# Fitting a nanobody to an antibiotic biosynthesis monooxygenase

How does a binder grip a surface made mostly of β-strands, where oily side chains lie among hydroxyls, amides and charges? Covering the oily groups is favorable, but any polar group buried with them loses its water and needs a new partner. This site on an antibiotic biosynthesis monooxygenase from Rhodobacterales poses that problem.

Target: MGKVLLTGTMRCDADEVDAVLSLMAKHERLSQAESGCLSFELWQDELDPCSFHVNEVFRSERDFEAHQERTHSSDWGRVTRHMPRDFTKSTA

Starting nanobody: QLQLVESGGGLVQAGGSMRLSCAASGSISRYGMGWHRQAPGKQRELVAAIIKEYTFYDDSVKGRFTISRDNTKNTVYLQMNSLKVEDTAVYYCARLGASEDSSGYWGQGTQVTVSS

Modelled complex:
Amino acid sequence: MGKVLLTGTMRCDADEVDAVLSLMAKHERLSQAESGCLSFELWQDELDPCSFHVNEVFRSERDFEAHQERTHSSDWGRVTRHMPRDFTKSTA
Amino acid sequence: QLQLVESGGGLVQAGGSMRLSCAASGSISRYGMGWHRQAPGKQRELVAAIIKEYTFYDDSVKGRFTISRDNTKNTVYLQMNSLKVEDTAVYYCARLGASEDSSGYWGQGTQVTVSS
């Protein structure tokens, strides 16, 4: 089983932008600190303030699942769960 | 708006090699980028992807195709070696995880035809 690569875009409504921005840095730091996380980047689109991009690379599917579980129970997960996502996941 | 233009396709004999290029109108260094292909009557499928230094390849092309990029030229490449007739398709460059409705999500495509 190889690495898990995930990349994509999450969108929020205009009145949700401040909430997303307030949680981004902590979510990124905690994700990068996970033992199986090889890369995690999260940033707001330069032109569309409602669009947020993510790049994720995990050592294994198990490590990706651990990340998903932590994210689900986090403030980030609670606040952003309903927001539409367009992700591409690949296993290397 | 990001625009993607593929080039480098054409006719090649089986066993041959070809390099596709995808020129982007703006910076692509922070995005996942990929090559998809669509053969006649088939669904478009992801063939190769690159996120930072990490790459993915579909099993059908692993060991034969190599994705790379040059962020200073905003260009993504697909080196295709040991080509097979089954690789015949229109090849599309795409920014991964962007909405289909976004202008510049896909390039126009470049035809690769592998003759036996």

All structures and binding effects here are computed predictions, not measurements. Numbering is sequential along each chain, without an antibody scheme. The starting nanobody is the first running best, and each round builds on the running best of the moment.

## Round 1: R30Y/Y54R/S99H

Q: Can the R30Y/Y54R/S99H variant out-bind the running best?

A: No, it is predicted to fall far short. In the starting design, CDR1 residue R30 rests against target W43, CDR2 residue Y54 covers target K3, L5, L38 and V57, and CDR3 residue S99 grazes target D86. Arginine at 54 would bring positive charge to an oily patch beside a lysine. That may hurt, but the variant cannot be placed reliably, and no replacement is isolated.

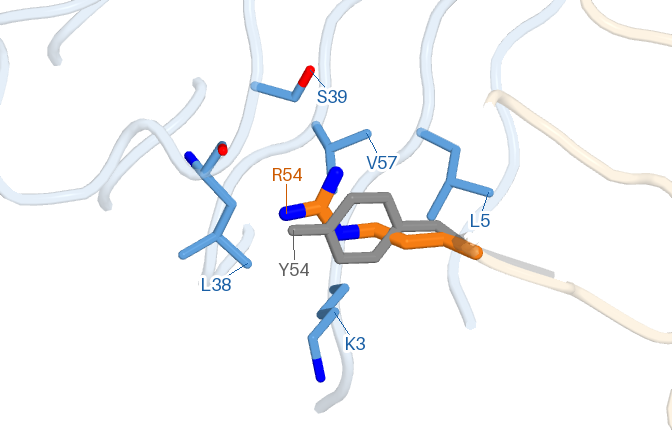
Y54R laid onto the earlier pose near target K3, L5, L38 and V57, with the old side chain gray, the new one orange and target residues blue. The close-ups each come from a single predicted structure, whose polar contacts are dashed; some don't hold up in repeat predictions, and the text doesn't count them.

## Round 2: F56L

Q: How does F56L affect complex formation with the target?

A: Complex formation is predicted to be strongly disfavored. F56, in CDR2, lies against target S90 and T91, and the leucine variant finds no dependable pose. Leucine is also hydrophobic, so the ring's size or flat shape probably matters.

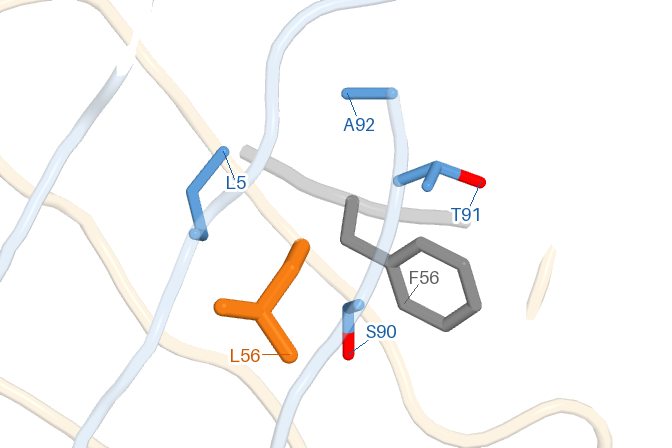
F56L beside target L5, S90, T91 and A92.

## Round 3: R30M/G97Y/E100H

Q: I need a binder at least as good as the running best. Does R30M/G97Y/E100H clear that bar?

A: Yes, it is predicted to surpass it and becomes the running best. M30 gives up arginine's contacts with target W43 and N55 and only brushes target E41. In CDR3, Y97 trades glycine's backbone hydrogen bonds to target T9 and T88 for packing against target G8, while H100 just reaches target D86.

The nanobody shifts: its F56 gains target K3 and V4, while its Y31 leaves target W43 and H53. No single replacement can be credited.

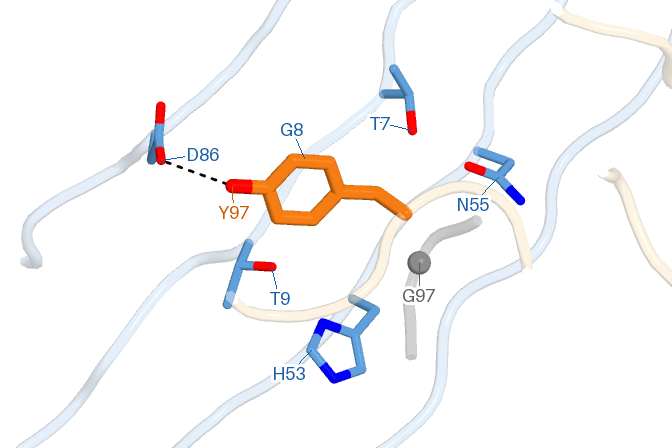
G97Y, with the old binder laid onto the new pose, near target T7, G8 and T9.

## Round 4: M30S/Y54E/Y105H

Q: Can M30S/Y54E/Y105H bind more tightly than the running best?

A: No, its predicted binding is weaker. E54 keeps tyrosine's contacts with target K3, L38 and V57 and adds a salt bridge to that lysine. S30, like methionine, skims target E41. However, CDR3 position 105 loses its hydrogen bond to target D45, and binder I51 leaves target N55. These losses, or the cost of putting a carboxylate beside oily residues, may outweigh the salt bridge.

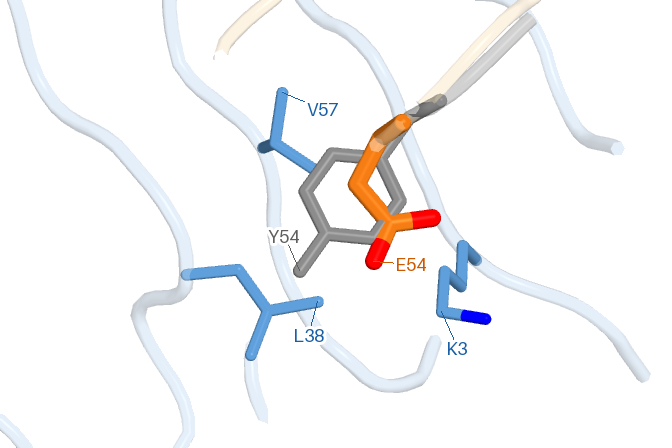
Y54E beside target K3, L38 and V57.

## Round 5: Y97G

Q: What does Y97G do to complex formation?

A: Complex formation is predicted to be strongly favored, and this variant becomes the running best. Tyrosine's contact with target G8 gives way to hydrogen bonds from the glycine backbone to target T7 and H53. Lacking a side chain probably lets the loop approach the strands more closely. R30M/E100H carries forward, an improvement on the start as a pair.

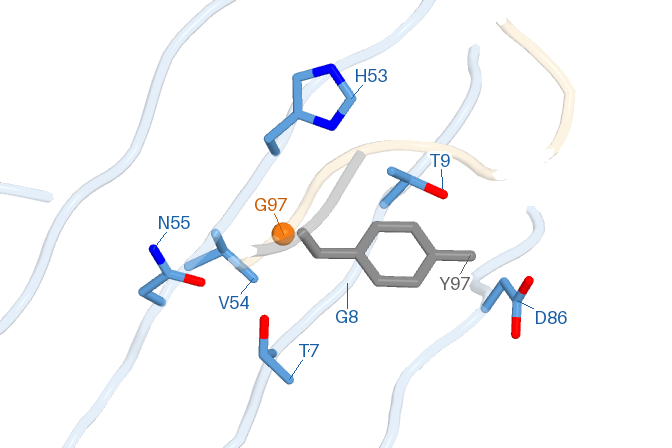
Y97G near target T7, G8, T9 and H53.

## Round 6: K52N/R95Y/L96I

Q: Is K52N/R95Y/L96I at least as good a binder as the running best?

A: No, it is predicted to be far weaker. In CDR2, K52 hydrogen-bonds to the backbone of target L38 and leans on target S39, whereas the shorter asparagine hardly reaches that serine. In CDR3, Y95 loses arginine's contact with target W43, and I96 keeps target T7 and N55 but loses L5. Each position gives something up, so the blame cannot be assigned.

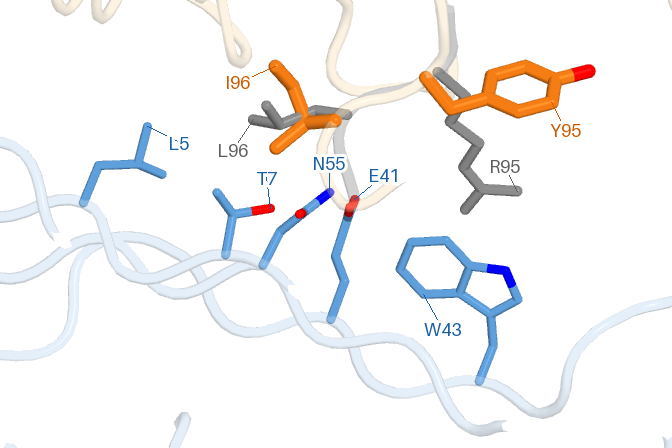
L96I and R95Y near target L5, T7, W43 and N55.

## Round 7: F56M

Q: Can the F56M variant out-bind the running best?

A: No, it falls far short in the prediction. By now F56 touches target K3, V4, L5, V57, S90, T91 and A92. Methionine retains only L5 and S90, and binder K62 loses its hydrogen bond to the backbone of target T91. A narrow, flexible chain apparently cannot fill the space as the ring does.

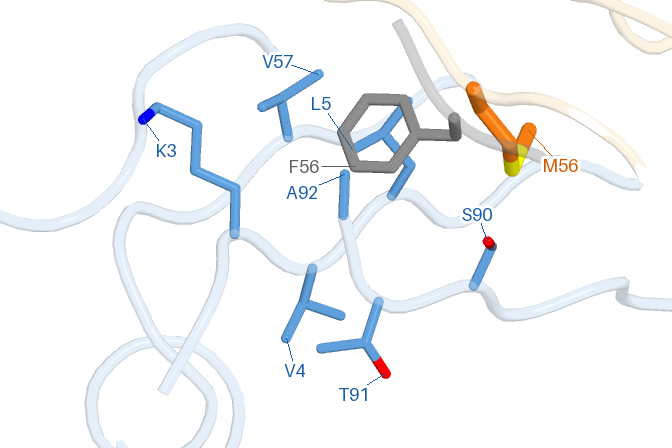
F56M among target K3, V4, L5, V57 and S90 to A92.

## Round 8: F56K

Q: How does complex formation respond to F56K?

A: It is predicted to be strongly disfavored. Of the ring's partners, lysine keeps only target L5. The pose shifts, and binder G97 loses its hydrogen bond to target T7. A positive charge probably suits this largely nonpolar patch poorly, especially near target K3.

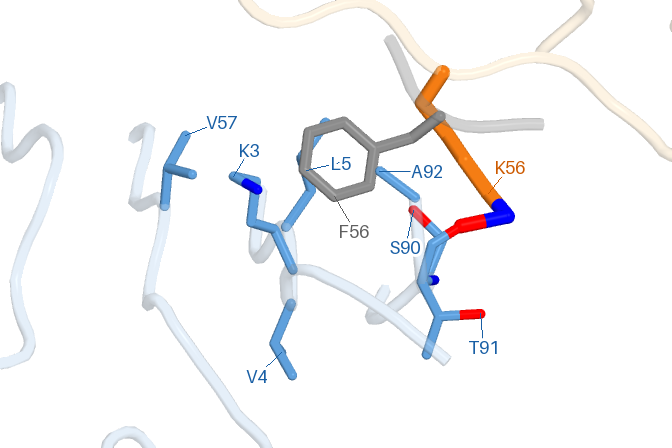
F56K near target K3, L5, V57 and S90.

## Round 9: A98Y

Q: I need to match the running best or beat it. Does A98Y clear that bar?

A: Yes, it is predicted to bind better and becomes the running best. In CDR3, A98 only grazes target T9 and H53. Tyrosine packs against target W43 and H53 and hydrogen-bonds to the tryptophan, suggesting that a ring with a polar tip suits these aromatic neighbors. In the binder's framework, L46 gains target T88 and K62 now bonds to target T91 and A92, although binder L96 stops packing against target L5 and T7.

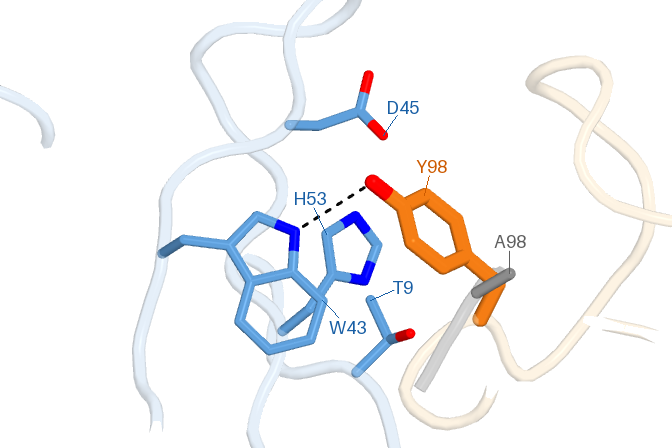
A98Y beside target T9, W43, D45 and H53.

## Round 10: K52Q

Q: Can the K52Q variant out-bind the running best?

A: No, the prediction is a tie, and K52 stays. Lysine rests against target S39, while glutamine hydrogen-bonds to it. The positive charge therefore seems dispensable when another long, polar side chain reaches the serine.

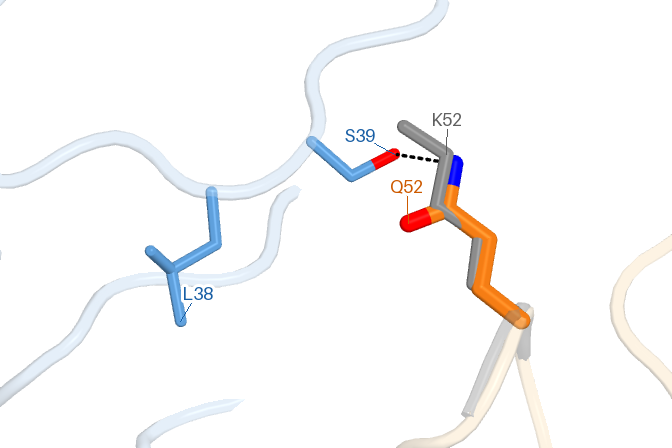
K52Q beside target L38 and S39.

## Round 11: L96V

Q: What effect does L96V have on complex formation?

A: Complex formation is predicted to be disfavored. Valine keeps the backbone hydrogen bond to target N55 and even adds packing against target T7 and N55, so the local contacts do not explain the result. The cost may lie elsewhere: binder L46 leaves target T88, and binder F56 leaves target T91.

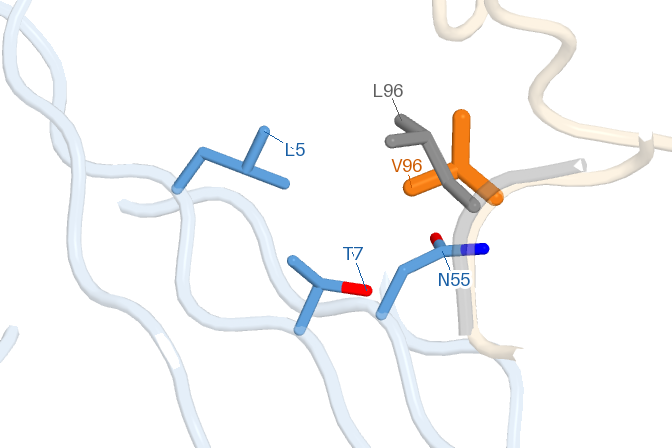
L96V near target L5, T7 and N55.

## Round 12: G97S

Q: Does G97S bind at least as well as the running best?

A: No, it is predicted to fall far below it. The G97 backbone now hydrogen-bonds to target T7, T9, H53 and N55. With serine, the nanobody adopts a different pose, in which this backbone pairs with that of target T91. Even a small side chain seems to disturb the close fit, through crowding or reduced backbone freedom.

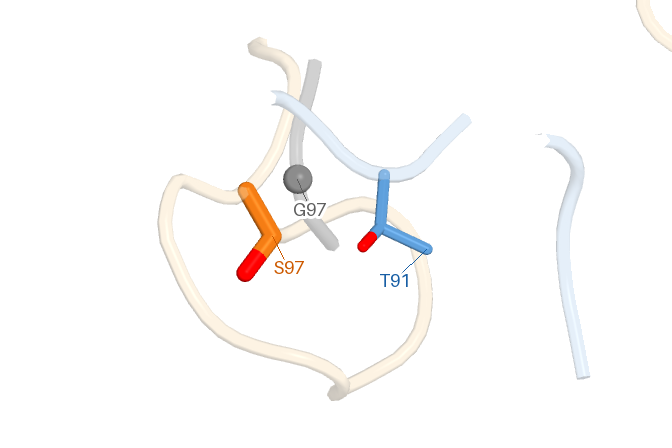
G97S, with the old binder laid onto the new pose, beside target T91.

## Round 13: F56S/Y57F/R95W

Q: Can F56S/Y57F/R95W out-bind the running best?

A: No, weaker binding is predicted. S56 hydrogen-bonds to target S90 and touches target A92 but gives up the ring's broad coverage. Its CDR2 neighbor F57 skims target T91, as tyrosine does, and W95 loses target W43. The pose shifts, bringing binder Y31 against target W43 and H53, which may cushion the losses.

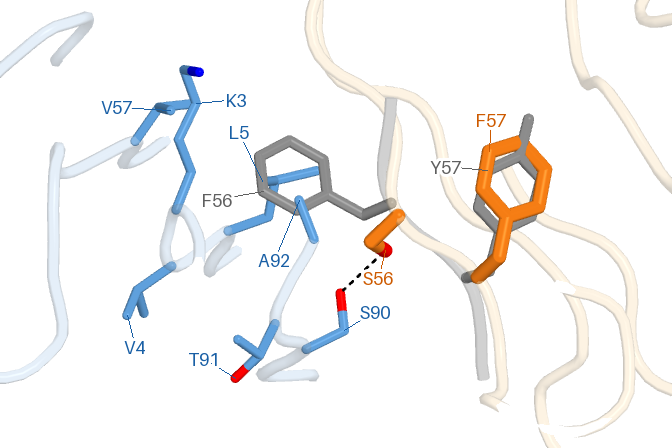
F56S and Y57F near target L5, S90, T91 and A92.

## Round 14: A49M/T55F/G97L

Q: How does A49M/T55F/G97L affect complex formation?

A: Complex formation is predicted to be strongly disfavored. In the running best, CDR2 residues A49 and T55 lightly touch target L5 and A92, respectively, while G97 bonds to the target's strands. Every replacement adds bulk, and no trustworthy pose emerges. Given G97S, leucine at 97 is a plausible culprit, though it is not isolated.

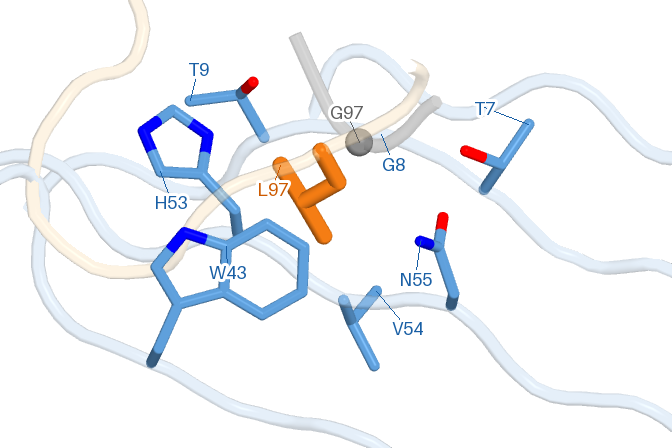
G97L laid onto the earlier pose near target T7, T9, H53 and N55.

## Round 15: Y98H

Q: I need a binder no weaker than the running best. Does Y98H qualify?

A: No, it is predicted to fall short. Histidine still lies against target H53 but loses both the packing and the hydrogen bond with target W43. Its smaller ring probably cannot span both partners.

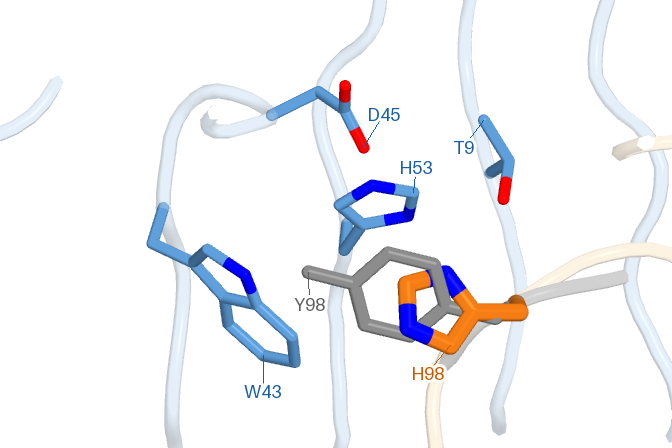
Y98H beside target W43 and H53.

## Round 16: K52Q/F56W/G97K

Q: Can K52Q/F56W/G97K bind more tightly than the running best?

A: No, its predicted binding is far weaker. The nanobody sits differently: Q52 has no steady partner, W56 keeps only target K3 and V57, and K97 exchanges glycine's hydrogen bonds for backbone bonds to target T91. Since K52Q alone is neutral, suspicion falls on the larger residues at 56 and 97.

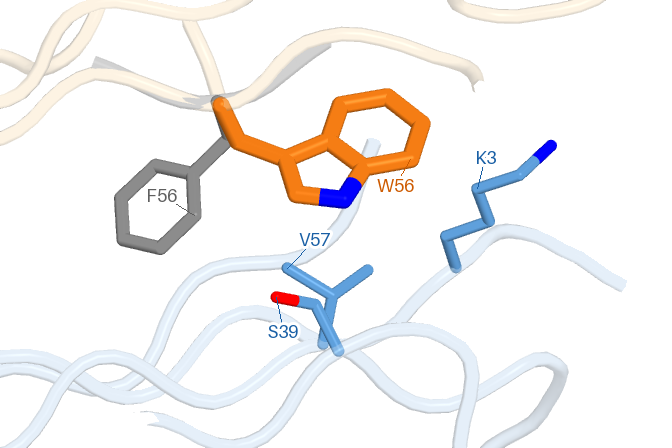
F56W, with the old binder laid onto the new pose, near target K3, S39 and V57.

## Round 17: F56L/R95I/G97N

Q: What does F56L/R95I/G97N do to complex formation?

A: Complex formation is predicted to be strongly disfavored. In a shifted pose, N97 hydrogen-bonds to target T9, V54 and N55. However, L56 loses target K3, V4 and V57, and I95 loses target W43. Asparagine's polar contacts apparently cannot make up for the lost packing and altered fit.

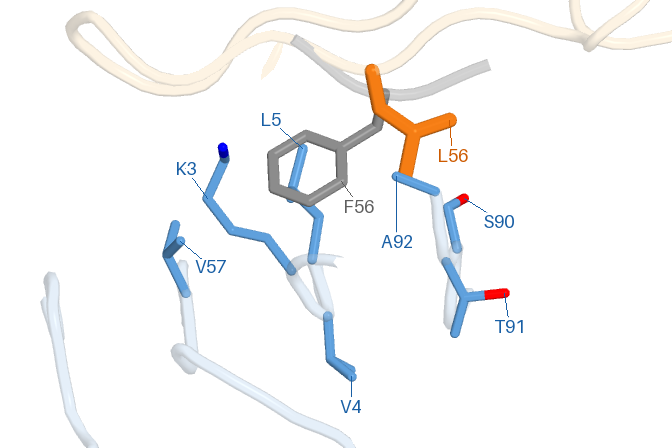
F56L among target K3, V4, L5, V57 and S90 to A92.

## What this target wants

The best design overall comes from round 9. It carries R30M/A98Y/E100H and is predicted to bind far better than the start, with a confidently modelled interface.

Final nanobody: QLQLVESGGGLVQAGGSMRLSCAASGSISMYGMGWHRQAPGKQRELVAAIIKEYTFYDDSVKGRFTISRDNTKNTVYLQMNSLKVEDTAVYYCARLGYSHDSSGYWGQGTQVTVSS

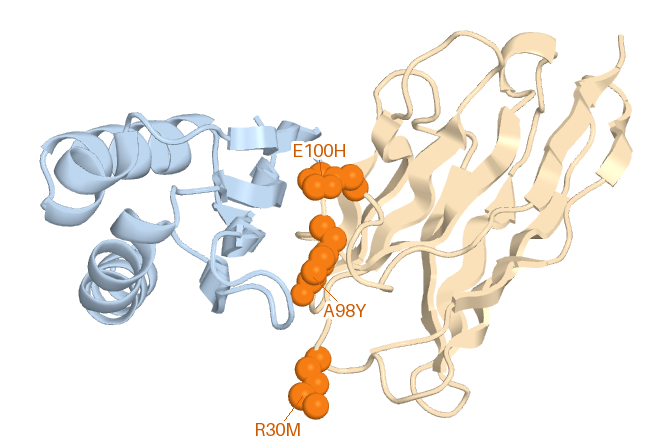
The whole final complex, with the target pale blue, the binder pale orange and side chains that differ from the start as orange spheres.

The predictions most clearly favor phenylalanine at binder position 56, spanning target K3 to L5, V57 and S90 to A92; glycine at 97, bonding its backbone to the strands; and tyrosine at 98, bridging target W43 and H53. Leucine is preferred to valine at 96, and 52 accepts lysine or glutamine.

Binder Y54, R95 and Y105 also look worth keeping, as does the M30/H100 pair, although that evidence comes from combined replacements. Binder I51, S99 and the framework residues L46 and K62 add contacts whose individual worth is untested.

The predictions argue against smaller, flexible or charged replacements at 56, side chains at 97 and a shorter ring at 98. They also warn against valuing a new hydrogen bond or salt bridge without checking what the rest of the interface gives up.